The target is an MbtH-like domain-containing protein from Streptomyces, and the binder is a nanobody. All structures and outcomes here are computed predictions, not measurements.

Target: MKCSARLTNSFAGEWELYVVTDGTSLDWPEHSFERTAPVPTLQERADALALLGYSVADEVAWEWQEIPSGVMDRVELLASVNVQPMGGAA

Starting nanobody: EVQLVESGGGQVETGGSLRLSCQASGSFNRIFKMAWFRQRPGKEREFVATIKAKSGSTTYGSSVKGRFTISRDNAKSTVYLQMNSLKPEDTAVYYCYALLAIEYSWGQGTQVTVSS

Structure prediction before any mutation:
């Protein structure tokens, strides 16, 4: 099963993480860091993913892109990484 | 990929109401959240409202809170912006935005004009 995590501060500016699975977006696990700054560290992202039942896949780095929303008071970003279920979760 | 089509814009007097719609073509099932942004004349684009697909949780920009309501209809793959108590400063092009699994999309915008 191939899953990927997304990290974004888009729209309202708060950092959120969600895991894209094969199901609909109603099934995707999500986590809010409840802050606009600073960007979650690698450890904070890993901890959030573990709470959701996932871990970062082998030796891949997060890939970042900028969202061209046009707002001037923050940089809006979307990052992604491959993840896998922990502990035999399907 | 998703395409977004905004509609419902127009001219209305101060104190009036309008309802904007944003219909997504393609799979609405793969949208994490949607939002409305607006660009007022001579100003930068600004956040208006957002709604999460899963929870239905909403967040509003401070200038519209209490007057605007974002909602969605999953069966119609559509997000709405109900705008009440409109003011001349709400005059803008309103854009619908969607954040999906691996991409984002913007609509072409719909003009709202609020006359004195």
């Amino acid at each position: 099963m191939k899953c990927s995590a997304r990290l974004t501060n888009s729209f309202a500016g708060e950092w959120e993480l969600y895991v894209v699975t094969d199901g609909t977006s109603l099934d995707w696990p999500e986590h809010s860091f409840e802050r606009t700054a600073p960007v979650p560290t690698l450890q904070e992202r890993a901890d959030a993913l573990a709470l959701l039942g996932y871990s970062v896949a082998d030796e891949v780095a997060w890939e970042w892109q900028e969202i061209p929303s046009g707002v001037m008071d923050r940089v809006e970003l979307l990052a992604s990484v491959n993840v896998q279920p922990m502990g035999g979760a399907a | 990929e998703v395409q977004l089509v905004e509609s419902g814009g127009g001219q209305v007097e101060t104190g009036g109401s309008l309802r904007l719609s944003c219909q997504a073509s393609g799979s609405f099932n793969r949208i994490f959240k949607m939002a409305w942004f607006r660009q007022r004349p001579g100003k930068e684009r600004e956040f208006v409202a957002t709604i999460k697909a899963k929870s239905g949780s909403t967040t509003y920009g401070s200038s519209v809170k209490g007057r605007f309501t974002i909602s969605r209809d999953n069966a119609k793959s559509t997000v709405y912006l109900q705008m009440n108590s409109l003011k001349p400063e709400d005059t803008a092009v309103y854009y619908c935005y969607a954040l999906l699994a691996i991409e984002y999309s913007w609509g072409q915008g719909t003009q709202v004009t609020v006359s004195s």

The target's site spans strands bearing R6, E16, Y18 and E30, a short helix at S25–D27, and loops containing F11, W28 and I67–V71. Numbering is sequential along each chain, not by an antibody scheme. Each mutant is built on and compared with the running best, initially the starting nanobody.

Problem: What does S57R do in CDR2?

Solution: Predicted binding is essentially unchanged, and the swap is left behind. Neither serine nor arginine makes lasting contact with the target.

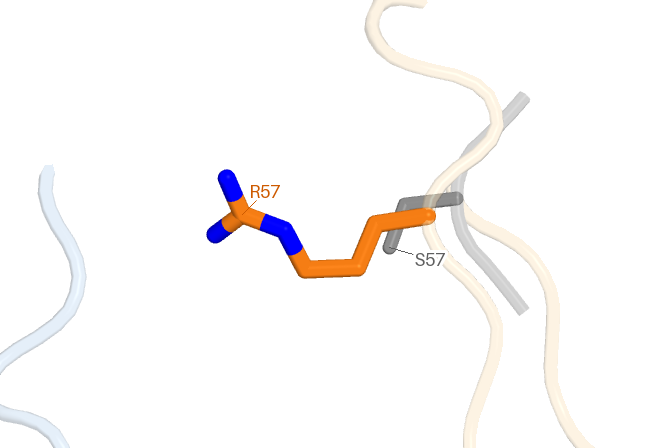
S57R, with no target residue near enough to draw; close-ups show old side chains in gray, new ones in orange and target residues in blue. These views use one predicted model apiece and draw its polar contacts as dashes; the text counts only contacts that most of the models share.

Problem: How does R30P/K33D/Y104N, across CDR1 and CDR3, fare?

Solution: Predicted binding is far weaker, and the mutant has no reliable placement. Binder R30 and Y104 had hydrogen-bonded to target backbone, while K33 formed a salt bridge with target E16. Aspartate might repel that glutamate, but no swap can be singled out.

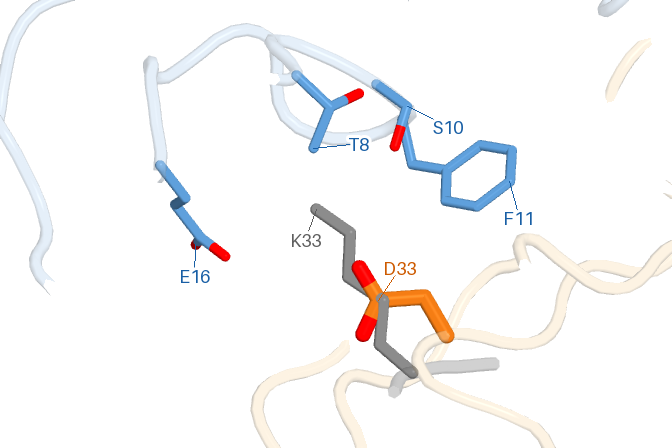
K33D with target T8, S10, F11 and E16.

Problem: What about K33W/K54L/Y104N, touching all three CDRs?

Solution: This is predicted to be very damaging, again leaving the binding geometry uncertain. It removes the lysines facing target E16 and W28, plus the ring lying against target I67 and P68. Any of these losses could contribute.

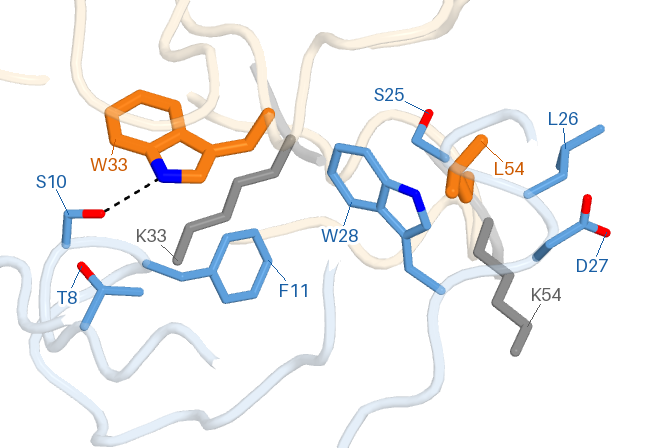
K54L and K33W with target S10, F11 and S25–W28.

Problem: What follows from K54I in CDR2?

Solution: The modelled interaction gets weaker. Lysine rests against target L26 and hydrogen-bonds to the W28 backbone. Isoleucine touches target S25, L26, W28 and E30, but its side chain cannot hydrogen-bond and may fit this partly polar patch poorly.

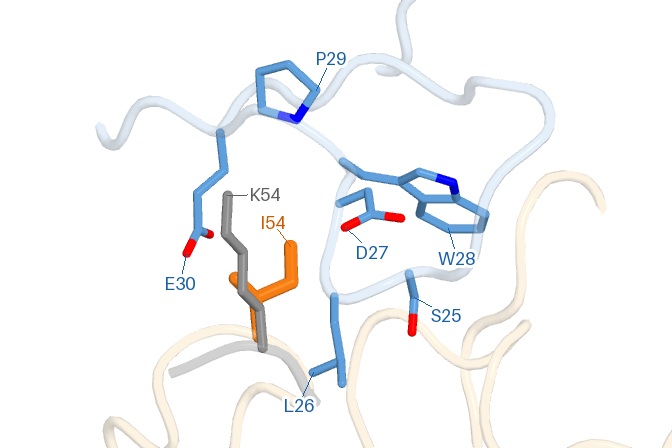
K54I with target S25–E30.

Problem: How does CDR3 respond to Y97H/L99I/Y104G?

Solution: Predicted affinity is lower. Binder H97 and I99 still meet target F11, but glycine gives up the tyrosine's contacts with target E66–P68. That lost cover is a plausible cause, though not isolated here.

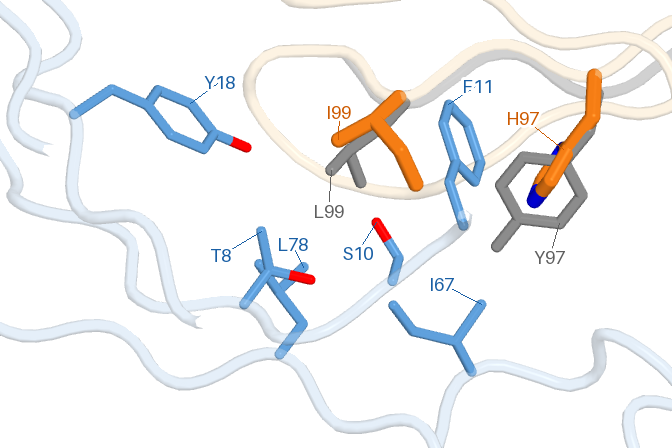
L99I and Y97H with target T8, S10, F11 and I67.

Problem: What is the effect of F32I/Y97K/L99Y, in CDR1 and CDR3?

Solution: Predicted binding is much weaker. Binder positions 97 and 99 both leave target F11, and I32 no longer reaches target E30. Binder K33 also loses its salt bridge, and R30 its hydrogen bonds. New bonds from K97 to the target's P68–S69 backbone apparently cannot compensate.

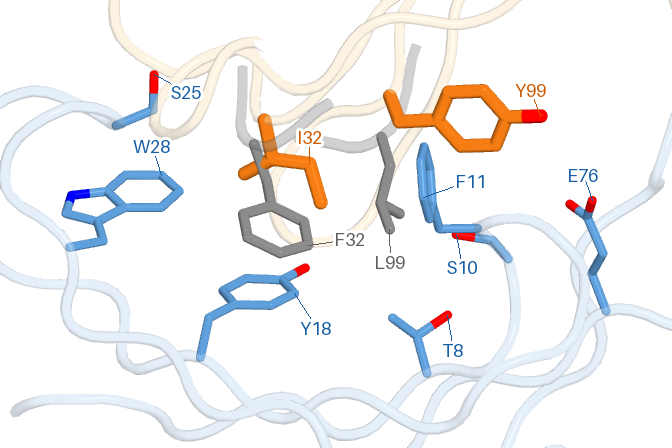
F32I and L99Y with target S10, F11, Y18 and W28.

Problem: What does K54L do alone?

Solution: It is predicted to be tolerated, without displacing the running best. Leucine lies against target S25 and L26 as contacts shift elsewhere. Like isoleucine, it loses the bond to target W28, so that bond seems dispensable, and side-chain shape may explain their difference.

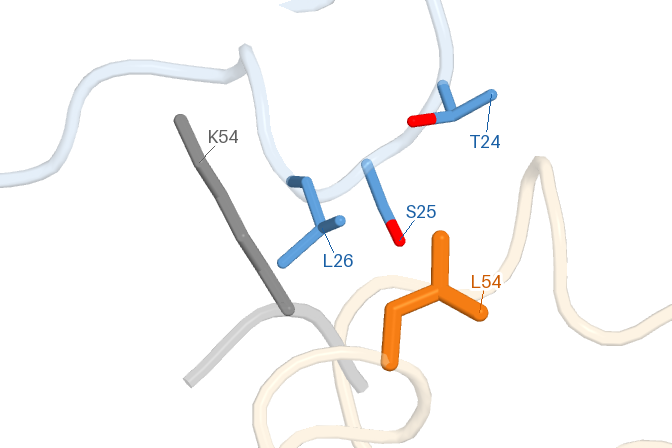
K54L with target T24–L26, the old binder overlaid on the new pose.

Problem: How does L100H in CDR3 compare?

Solution: The modelled interaction gets stronger, making this the running best. Position 100 switches its backbone hydrogen bond from target Y18 to R6. Binder I102 also bonds to R6 through backbone, and E103 bonds to target Q65. The gain may come from repositioning the loop, as the histidine ring shows no contact.

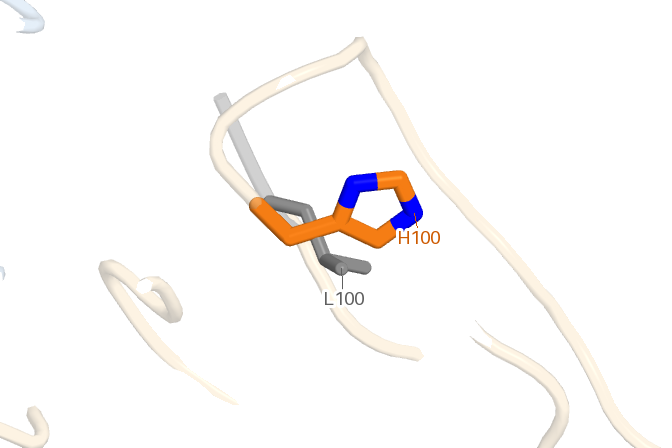
L100H, with no target residue near enough to draw.

Problem: What comes of F32Y/A35L/Y104F, in CDR1 and CDR3?

Solution: Predicted affinity falls. Binder Y32 gains hydrogen bonds to target E16 and E30, but positions 33, 35 and 37 lose touch with target F11, and K33 loses its salt bridge. Binder F104 keeps target I67 but leaves P68. The larger L35 may disturb the fit around F11, though the swaps are not separated.

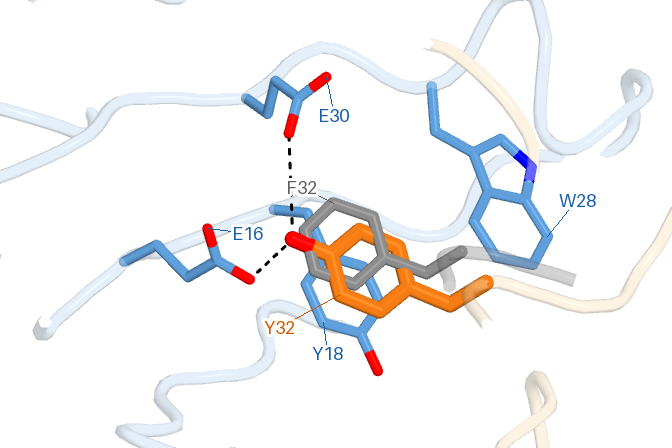
F32Y with target E16, Y18, W28 and E30.

Problem: Where does F28M/Y97R/L99F, in CDR1 and CDR3, lead?

Solution: Predicted binding is weaker. Binder position 28 only grazes the target either way. R97 gains a salt bridge to target E76, and F99 spreads across target F11, Y18, I67 and L78. However, the recently gained bonds from binder I102 and E103 vanish, suggesting the added bulk displaces CDR3.

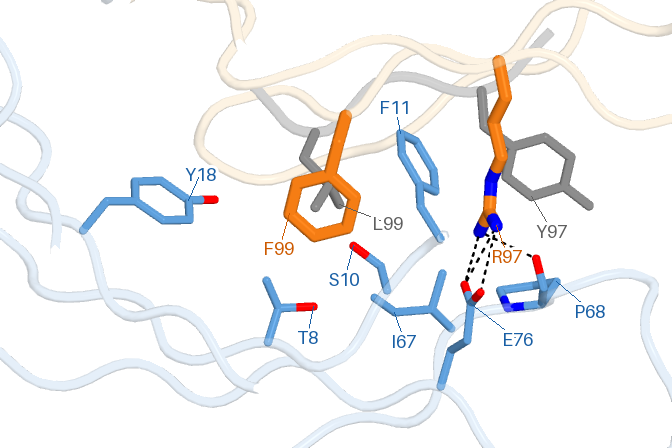
L99F and Y97R with target F11, Y18, I67 and E76.

Problem: What happens with K54E/Y97L/A101D, in CDR2 and CDR3?

Solution: The combination is predicted to be damaging. Binder L97 and D101 keep their predecessors' contacts, but E54 loses the bond to target W28 and brings negative charge near target E30. Repulsion is a likely contributor.

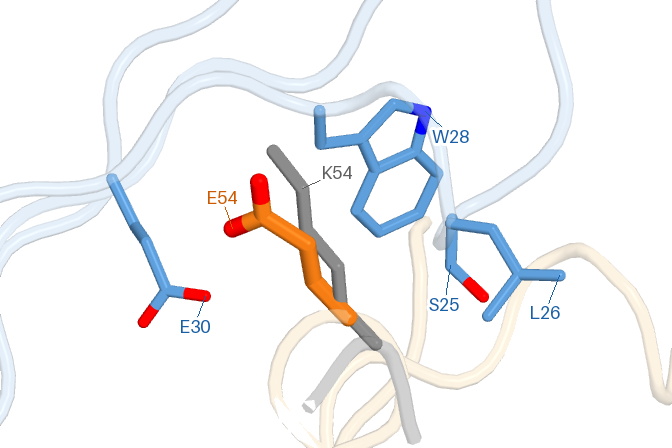
K54E with target S25, L26, W28 and E30.

Problem: What does T50L do in CDR2?

Solution: Predicted affinity holds about steady, and threonine stays. Position 50 moves from target F11 to A12, while binder T59 loses A12, apparently an even trade.

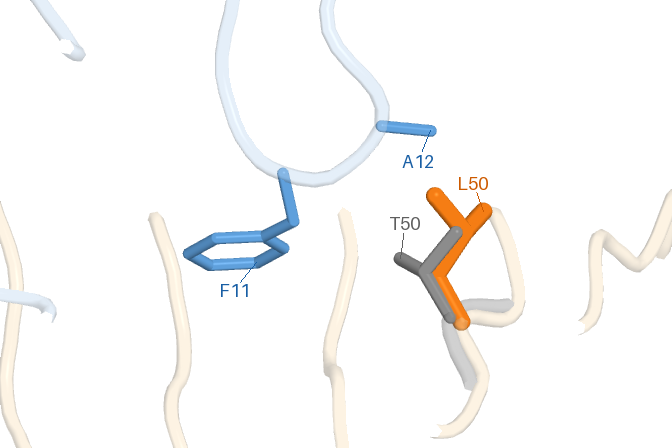
T50L with target F11 and A12.

Problem: How does K33R in CDR1 fare?

Solution: It is predicted to be advantageous and joins L100H in the running best. Arginine gives up the salt bridge to target E16 but engages S10 more fully while staying against F11. Its broad guanidinium group may suit this loop. The binder's framework also gains contact: F37 meets target P68 and G70, and F47 forms a backbone hydrogen bond with G70.

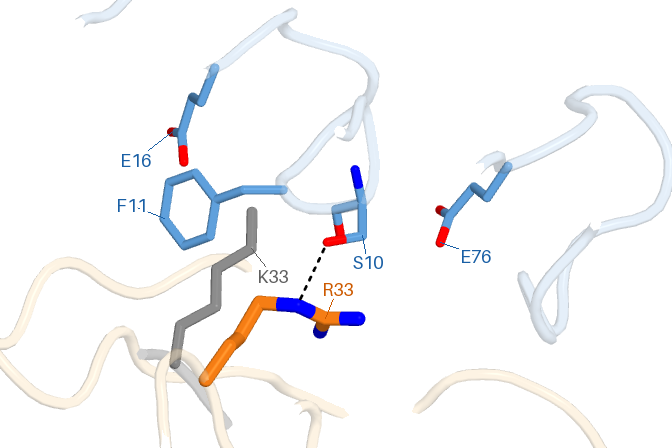
K33R with target S10, F11, E16 and E76.

Problem: What is the result of K52L in CDR2?

Solution: The modelled interaction gets far weaker. Lysine lies against target F11 and pairs with E16, whereas leucine only brushes E16 and E30. Binder R33 picks up the E16 salt bridge but loosens its hold on target S10. This acidic patch seems to need its own positive partner.

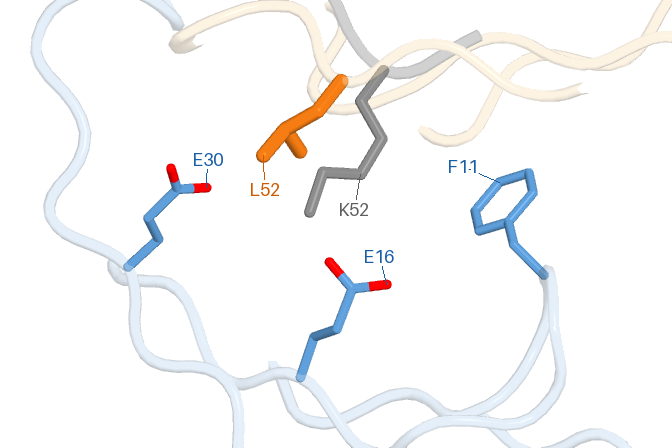
K52L with target F11, E16 and E30.

Problem: How does F32Y/A53V/S57R, in CDR1 and CDR2, compare?

Solution: Predicted binding is stronger, and all three swaps enter the running best. Binder Y32 stays against target Y18 while its hydroxyl bonds to E16 and E30. V53 skims the target helix, and R57 touches target F11, as serine does by this stage. The hydroxyl is an appealing explanation, but F32Y also appeared in an earlier losing mutant and is never tested alone.

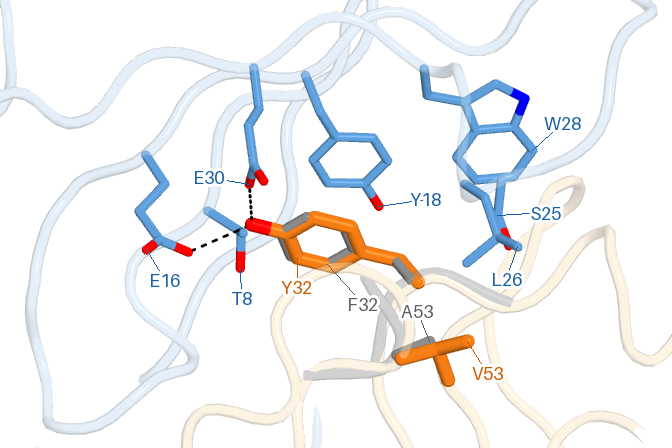
F32Y and A53V with target E16, Y18, S25, L26 and E30.

Problem: What does R33L do in CDR1?

Solution: Predicted affinity drops, so arginine stays. Leucine still touches target S10 and F11 but cannot hydrogen-bond through its side chain, and the framework contacts gained with arginine disappear. Nonpolar contact alone appears insufficient here.

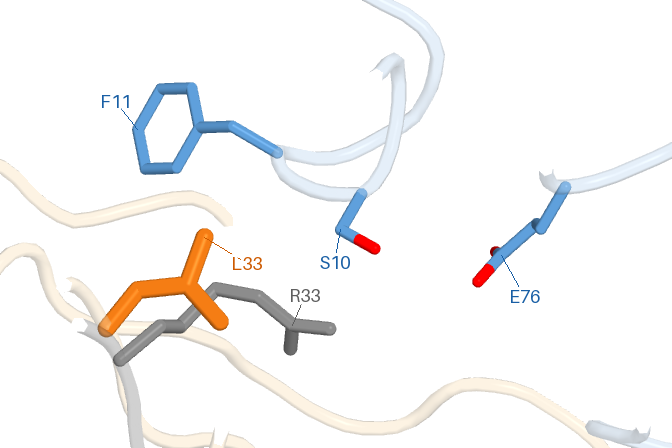
R33L with target S10, F11 and E76.

Problem: What about Y104L in CDR3?

Solution: Predicted binding is weaker, and tyrosine is retained. Leucine reaches target I67 but not P68, and binder Y32 loses its bond to target E30. Aromatic rings often stack well against proline, which may favor tyrosine here.

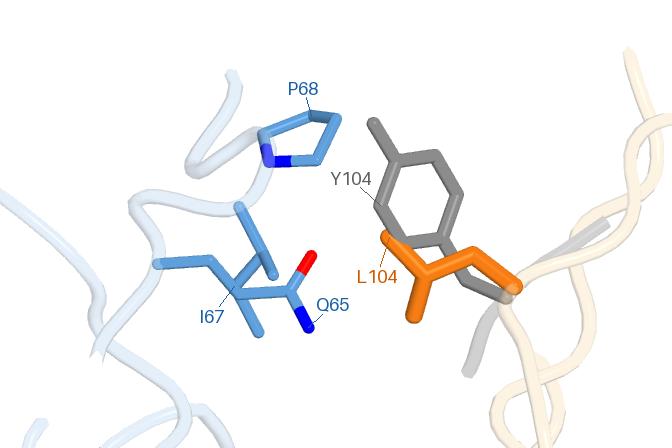
Y104L with target Q65, I67 and P68.

The best design overall carries F32Y/K33R/A53V/S57R/L100H. Its predicted binding is far stronger than the starting nanobody's, and its interface is modelled with confidence.

Final nanobody: EVQLVESGGGQVETGGSLRLSCQASGSFNRIYRMAWFRQRPGKEREFVATIKVKSGRTTYGSSVKGRFTISRDNAKSTVYLQMNSLKPEDTAVYYCYALHAIEYSWGQGTQVTVSS

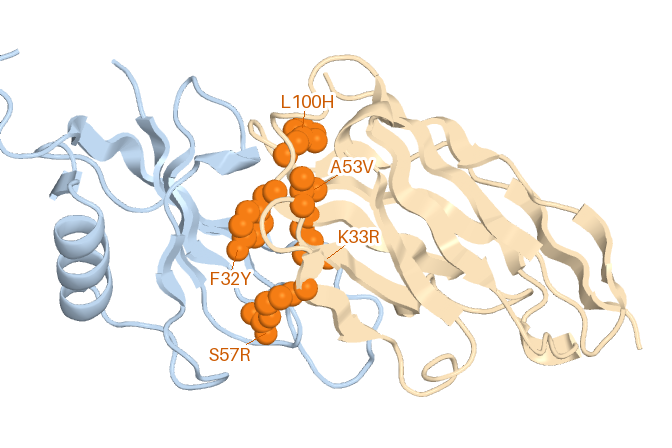
The final complex, with the target pale blue, the binder pale orange and side chains changed from the start as orange spheres.

The predictions favor a binder that surrounds target F11 and gives the nearby polar groups suitable partners. That means lysine at binder position 52 for target E16 and E30, and arginine at 33 for target S10 and F11. Tyrosine at 32 complements the same glutamates, though its individual benefit is unproven. In CDR3, they favor histidine at 100, perhaps for loop shape, and tyrosine at 104 over target I67 and P68. Binder N29–I31 holds target T21–S25, A101 bonds to target R6, and framework F37, F47 and W106 cover target P68–G70.

Binder position 50 tolerates leucine, as does 54. The predictions argue against leucine at 33, 52 or 104 and isoleucine at 54. Evidence from combined swaps also suggests avoiding acidic side chains near the target's glutamates and added bulk at binder positions 35 and 99.